Biochemist: The target is a RidA family protein from Myxococcia, possibly a single domain: MQTQYDDWHIAPGLLVGDTLYCSGQIGIGPDGSLSSDPATQFAQAFETVGKILEAAGGGFEDIVEISSFHIDLLDHMETFTKTRAHYIQKPYPAETAVGVAELGIPGALVEIKATAVLQGSQE

The starting binder is a nanobody, numbered sequentially along its chain: EVQLVESGGGLVQAGGSLRLSCVASGIDIDGNFLAWYRQPPGNERDWVATISNGYRRYADSVKGRFTVSRDNAKNTLYLQMNSLEPEDTATYYCWDLIRDIWGQGTLVTVSS

A model of the two together, with the target as the first chain:
Amino acid sequence: MQTQYDDWHIAPGLLVGDTLYCSGQIGIGPDGSLSSDPATQFAQAFETVGKILEAAGGGFEDIVEISSFHIDLLDHMETFTKTRAHYIQKPYPAETAVGVAELGIPGALVEIKATAVLQGSQE
Amino acid sequence: EVQLVESGGGLVQAGGSLRLSCVASGIDIDGNFLAWYRQPPGNERDWVATISNGYRRYADSVKGRFTVSRDNAKNTLYLQMNSLEPEDTATYYCWDLIRDIWGQGTLVTVSS
């Protein structure tokens, strides 16, 4: 998230009232590496989204909409669906998943963008 | 180099107040996504409050008693804690989401 903010001038998350806008996240791990294993990349992308949610006191259950952008979506669909099931619980968000020609980082297989409506009250 | 340093913790009686400070260096806290967490003795870290883009959120257990704020000129995040209860006893940490860094923590002990 630091590179996204410092170098690309993109907020990883933006809070407006009770709505949290998460910028798209790819599967770069805590060590800054991008795994060649699709399951690992997909999990890391969700973990980063989860970190943004946690920073606002939310969780995956607060997500109302997800968009995912994939390299070779049909080849990876089963793996992505299995990975997502560990993070996305009822009630399920509105969702779009599409294949794209490329993502902004070489070797990236997925980019996940989420919007959450946080429960509880702001002051 | 980026650092967060908490201070202001201590021993206080129930019903009392404390103000915690988190001084940032190496970054500008304006526009950042900043949070307070606390770790009660023997328990996991719990979210307390967040400030981002002028919006503030609080855990239900502290709402109405705690206030998060920041002073951009001093590059400092604050947590004003009022009406303290023994259940508020914990080590309090500040966290910067963007850099995924934590302070070292400041201990708050609330005695009955």

Where do they meet?

Structural biologist: The binder's CDR2 lies along the target's strand at L14 to V16. CDR3 meets the target's N-terminal region and the helix bearing K51 to A56, which CDR1 and the framework also touch. Every structure, gain, loss and tie here is a computational estimate, not a measurement.

Biochemist: Take three CDR3 changes together: I to L at position 98, R to L at 99 and D to H at 100. Is predicted binding weaker?

Structural biologist: Yes, weaker, so the start remains the running best. The binder's R99 and D100 lose their salt bridges to the target's D6 and K51, and L98 lacks isoleucine's backbone hydrogen bond to target Q2. Lost charge pairing is a plausible cause, but this step cannot separate the changes.

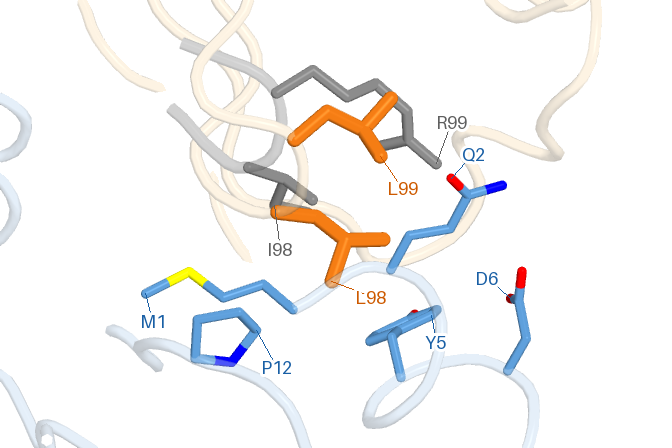
I to L at 98 and R to L at 99 near target Q2, Y5, D6 and P12, with old side chains gray, new ones orange and target residues blue. Dashes in these pictures mark polar contacts in a single prediction; only those that persist from model to model count as bonds in the text.

Biochemist: Does Y to S at position 55, in CDR2, give better predicted affinity than the running best?

Structural biologist: No, about equal, so tyrosine stays. Its ring lies across target L15, V16 and G17. Serine reaches only L15 but hydrogen-bonds to its backbone, perhaps offsetting the lost surface.

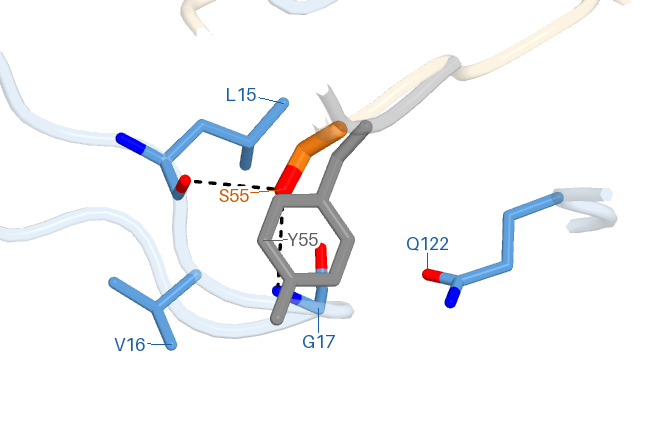
Y to S at 55, beside target L15, V16 and G17.

Biochemist: Does L to R at position 97, in CDR3, gain or lose modelled affinity?

Structural biologist: It loses a great deal and is dropped. Leucine nestles against target M1, K51, I52 and A55, whereas the arginine variant cannot be placed reliably. A long, positive side chain probably suits neither that greasy patch nor the neighbouring lysine.

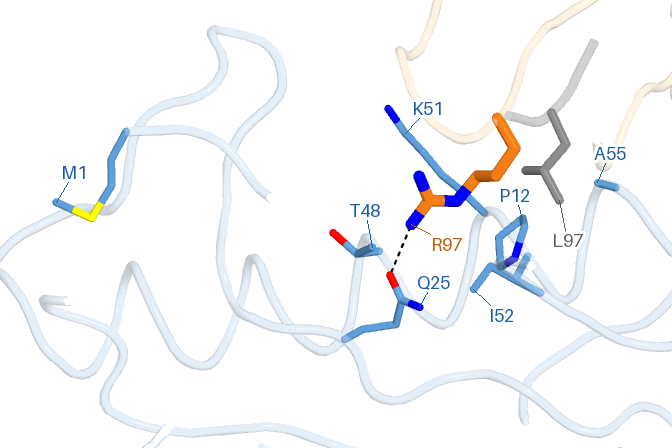
L to R at 97, among target M1, K51, I52 and A55.

Biochemist: Does D to Y at position 30, in CDR1, weaken predicted binding?

Structural biologist: Not weaker, just equivalent, so it is not kept. Aspartate only grazes target Y5. Tyrosine hydrogen-bonds to it through the binder's backbone, which requires no particular side chain.

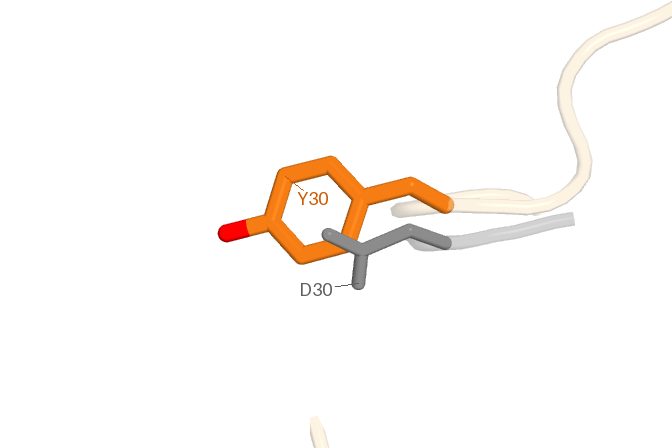
D to Y at 30, with no target residue near enough to show.

Biochemist: Is predicted affinity better with N to G at position 53, in CDR2?

Structural biologist: No, about equal, and asparagine stays. It touches target L14 and hydrogen-bonds to the L15 backbone. Glycine makes no lasting contact, so those interactions appear dispensable.

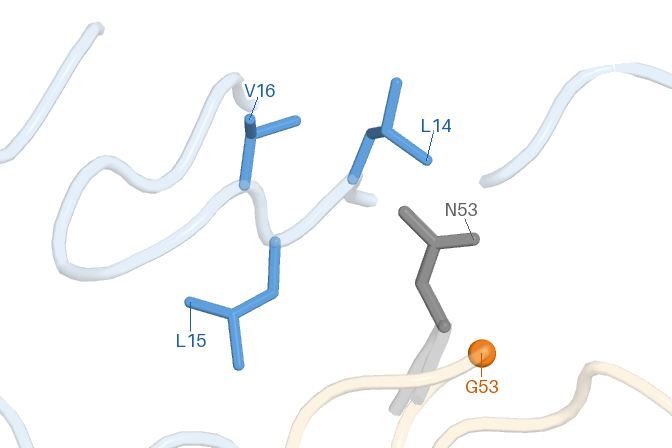
N to G at 53, near target L14, L15 and V16.

Biochemist: Combine F to Y at position 33, in CDR1, with L to N at 97 and I to M at 98. Is modelled affinity gained or lost?

Structural biologist: Much is lost, and all are discarded. The variant has no trustworthy placement. Binder F33 ordinarily contacts target G13, L20, A55 and A56, and L97 sits on nonpolar surface too. Added polarity there may be costly, though no single change can be blamed.

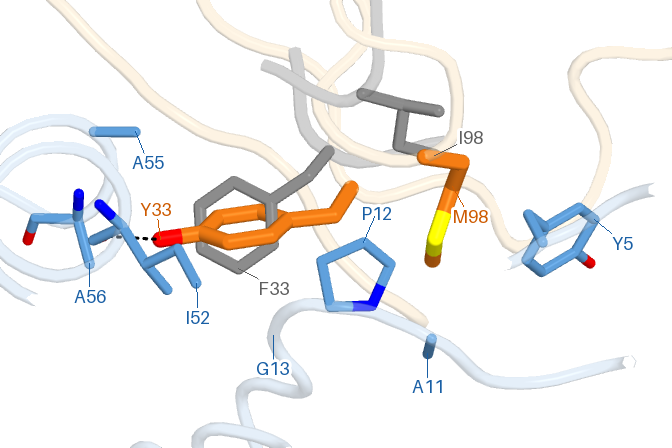
F to Y at 33 and I to M at 98, near target Y5, P12, G13, A55 and A56.

Biochemist: Does R to P at position 56, in CDR2, make a weaker binder in the predictions?

Structural biologist: No, an equivalent one, so arginine remains. It just brushes Q122 and E123 in the target's tail, and proline holds no contact. There seems little to lose here.

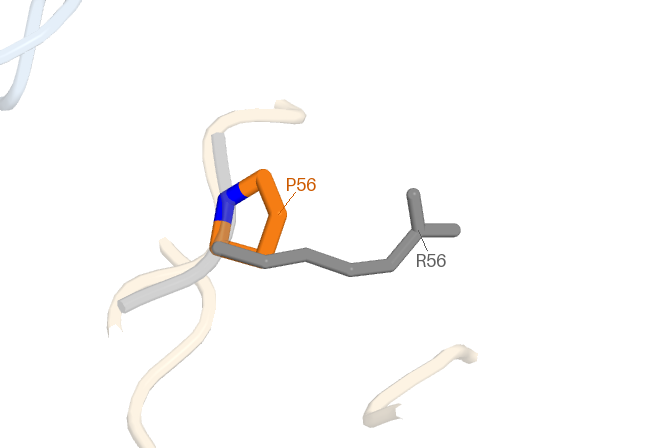
R to P at 56, with no target residue close by.

Biochemist: Does D to W at position 30 improve computed affinity?

Structural biologist: No, it is about equal, and the start still stands. Tryptophan, like aspartate, only skims target Y5. This position probably lies too far out for a large ring to help.

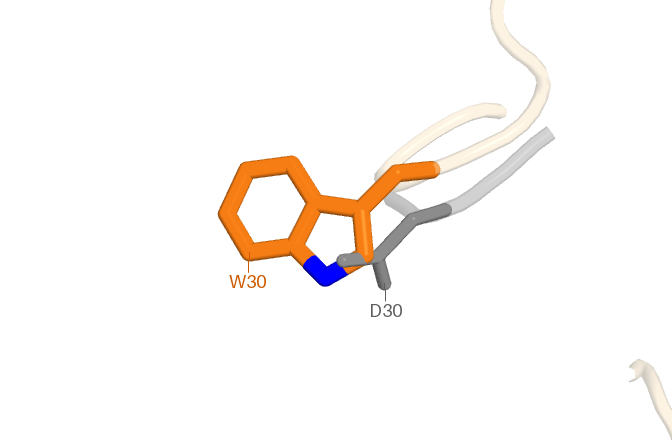
D to W at 30, with no target residue within drawing range.

Biochemist: Does D to F at position 100 gain or lose predicted affinity?

Structural biologist: It loses affinity and is rejected. Phenylalanine still touches target K51 but cannot form aspartate's salt bridge, and neighbouring CDR3 residues lose contacts with target M1 and Q2. Together with the earlier histidine variant, this suggests that a negative charge matters here.

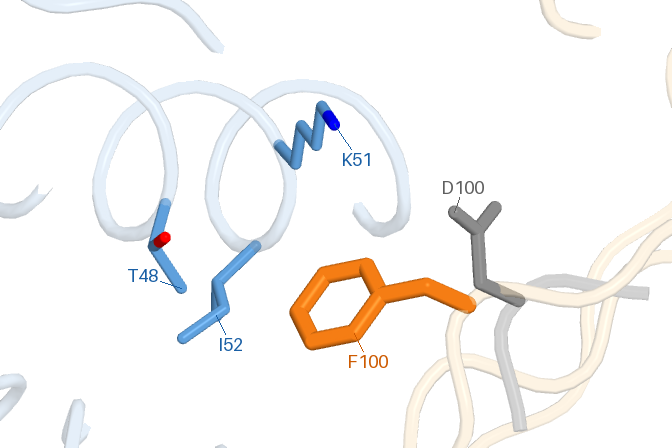
D to F at 100, near target T48, K51 and I52.

Biochemist: Does I to N at position 98 weaken predicted binding?

Structural biologist: It strengthens it, in fact, giving a new running best. Asparagine keeps isoleucine's contacts with target Y5 and P12 but drops the backbone hydrogen bond to Q2. Binder R99 now touches target Y5, and binder S52 hydrogen-bonds to the target's L15 backbone. A smaller, polar residue may let CDR3 settle differently.

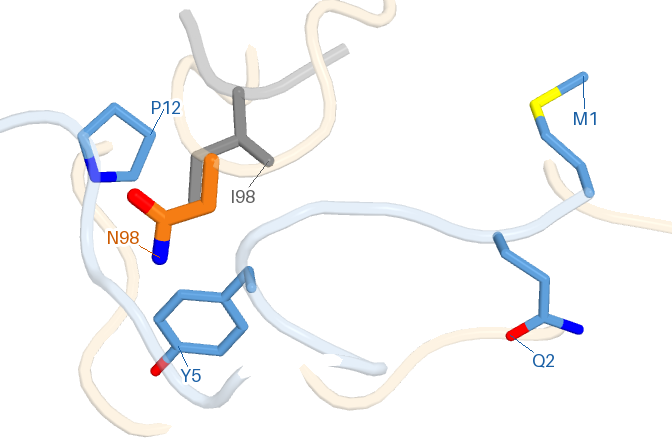
I to N at 98, near target Q2, Y5 and P12.

Biochemist: Does S to A at position 52, in CDR2, give better modelled affinity than that design?

Structural biologist: No, about equal, so serine stays. Alanine still touches target L15 but has no hydroxyl to bond with its backbone. That new hydrogen bond is therefore unlikely to explain the previous step.

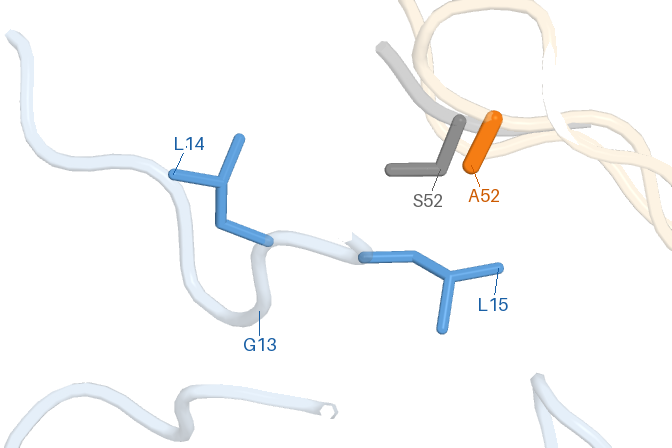
S to A at 52, beside target G13, L14 and L15.

Biochemist: With N to L at position 98, is predicted affinity gained or lost?

Structural biologist: Lost, so asparagine is retained. Leucine also meets target Y5 and P12, and restores the backbone bond to Q2, while binder R99 leaves Y5. Both branched hydrophobic residues trail asparagine, perhaps because they favor this other CDR3 arrangement.

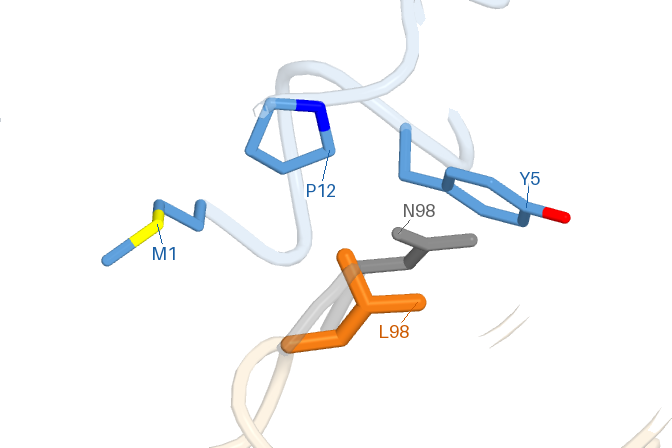
N to L at 98, near target M1, Y5 and P12.

Biochemist: Consider S to N at position 52, Y to W at 55 and R to Q at 56, all in CDR2. Is computed binding weaker?

Structural biologist: No, stronger, and all three enter the running best. Binder N52 keeps serine's hydrogen bond to the target's L15 backbone. W55 covers target L15 to G17, as tyrosine does, and also reaches E123, while Q56 hardly meets the tail. The broader ring may help, but its effect is not isolated.

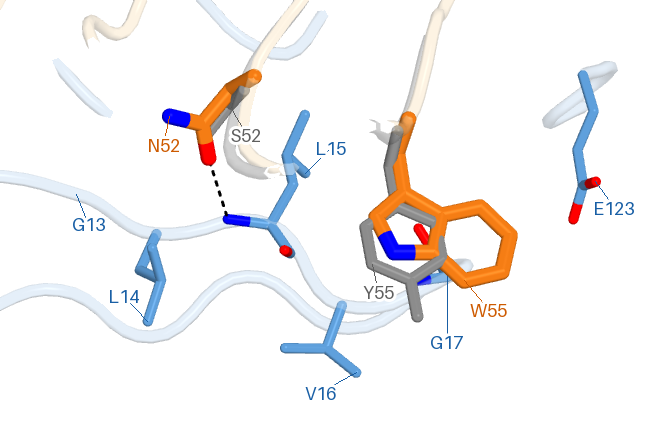
Y to W at 55 and S to N at 52, near target L15, V16, G17 and E123.

Biochemist: Is predicted affinity better with framework-adjacent T to W at position 50 and R to F at 57, both in CDR2, plus W to Q at 95 in CDR3?

Structural biologist: No, far poorer, and none is kept. No dependable binding arrangement emerges. In the running best, binder T50 hydrogen-bonds to the target's A55 backbone, and W95 rests against target K51 and A55. Binder R57 pairs with target D18 and hydrogen-bonds to A56, Q119 and S121, which phenylalanine's ring cannot do. Crowding at 50 or lost bulk at 95 could also contribute.

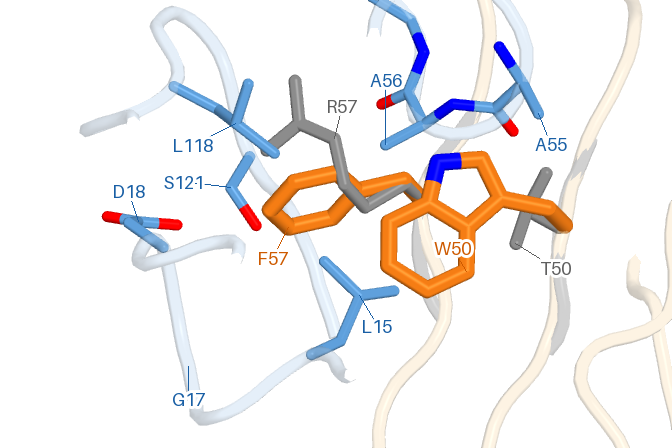
R to F at 57 and T to W at 50, laid onto the earlier design's pose near target D18, A55, A56 and S121.

Biochemist: Does F to L at position 33 gain or lose modelled affinity?

Structural biologist: It gains, and becomes the running best. Phenylalanine touches target G13, L15, L20, A55 and A56, but leucine only A55. Binder L97 picks up target P12, while binder N53 lets go of the strand. These contacts do not readily explain the gain, though a smaller hydrophobic residue may fit more easily.

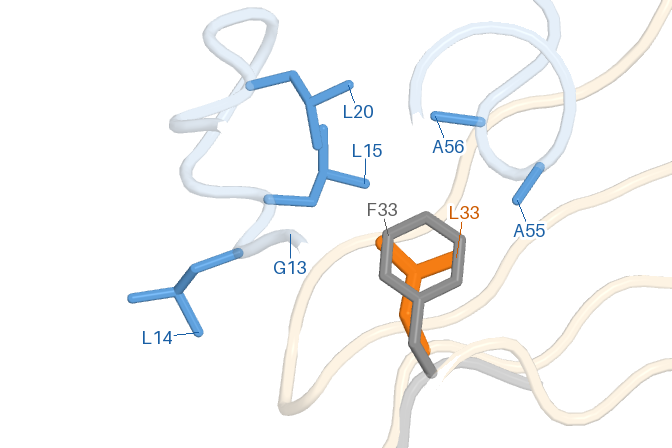
F to L at 33, among target G13, L15, L20, A55 and A56.

Biochemist: Does Q to R at position 56 weaken predicted binding?

Structural biologist: No, it is equivalent, so glutamine stays. Glutamine has no stable contact here, and arginine merely grazes target E123. This suggests the earlier CDR2 gain comes from position 52, position 55 or both.

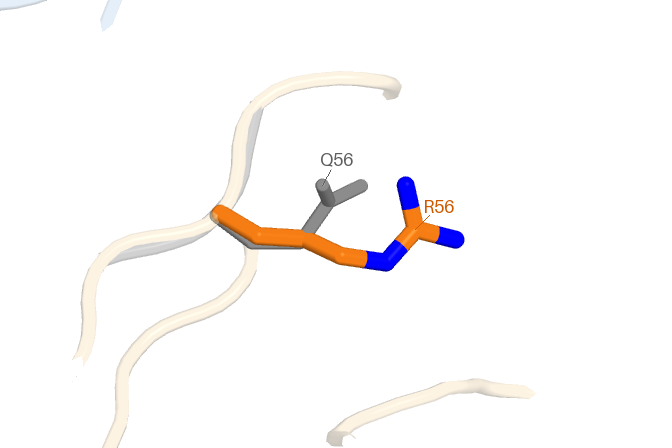
Q to R at 56, with no target residue near enough to appear.

Biochemist: Does N to S at position 32, in CDR1, give better computed affinity?

Structural biologist: Yes, better, and it joins the running best. Both residues only brush target Y5, although binder R99 gains contact with target T3 and lies less snugly against D6. Any benefit may be indirect, since the contacts offer no clear cause.

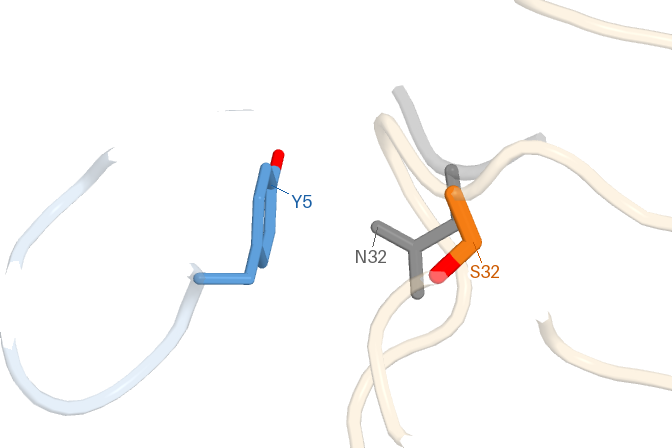
N to S at 32, beside target Y5.

Biochemist: Does L to F at position 97 gain or lose predicted affinity?

Structural biologist: It loses heavily, so leucine remains. Phenylalanine keeps the contacts with target P12, I52 and A55 and adds K51, while binder D100 loses its close packing against that lysine. The rigid ring may crowd the site. With arginine also faring badly, both shape and nonpolar character seem important.

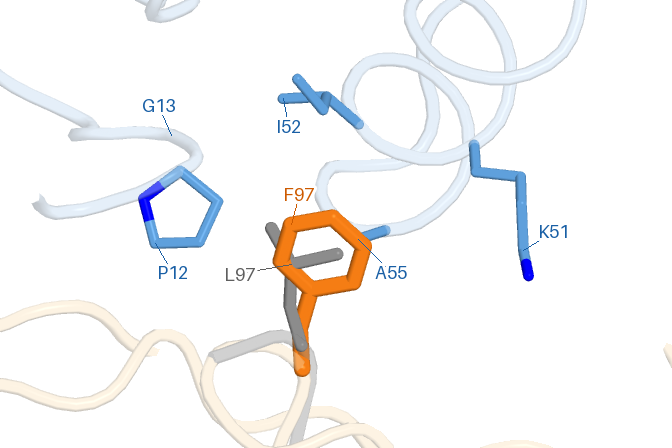
L to F at 97, among target P12, K51, I52 and A55.

Biochemist: Which design comes out best overall?

Structural biologist: The one carrying S32, L33, N52, W55, Q56 and N98. It has a confidently modelled interface and is predicted to bind far better than the start: EVQLVESGGGLVQAGGSLRLSCVASGIDIDGSLLAWYRQPPGNERDWVATINNGWQRYADSVKGRFTVSRDNAKNTLYLQMNSLEPEDTATYYCWDLNRDIWGQGTLVTVSS

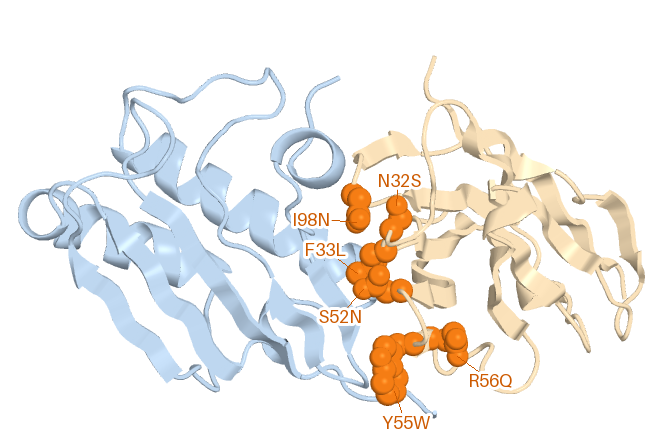
The whole final complex, with the target pale blue, the binder pale orange and side chains that differ from the start as orange spheres.

Biochemist: What does this target want from a binder?

Structural biologist: The predictions favor leucine at binder position 97 against target P12, I52 and A55, and aspartate at 100 paired with target K51. They prefer asparagine to isoleucine or leucine at 98, leucine to phenylalanine at 33, and serine to asparagine at 32. Binder N52 and W55 along the target's L15 strand are favored as part of a combined change.

Binder R99 supplies a salt bridge to target D6, T50 and R57 supply hydrogen bonds to target backbone, and W95 covers the helix. These look worth keeping, though none is changed alone. Framework Y37, W47 and K63 also make contact but go untested. Positions 30, 53 and 56 tolerate the replacements tried.

The predictions argue against arginine or phenylalanine at 97, removing the charge at 100, and assuming that more contacts mean tighter binding.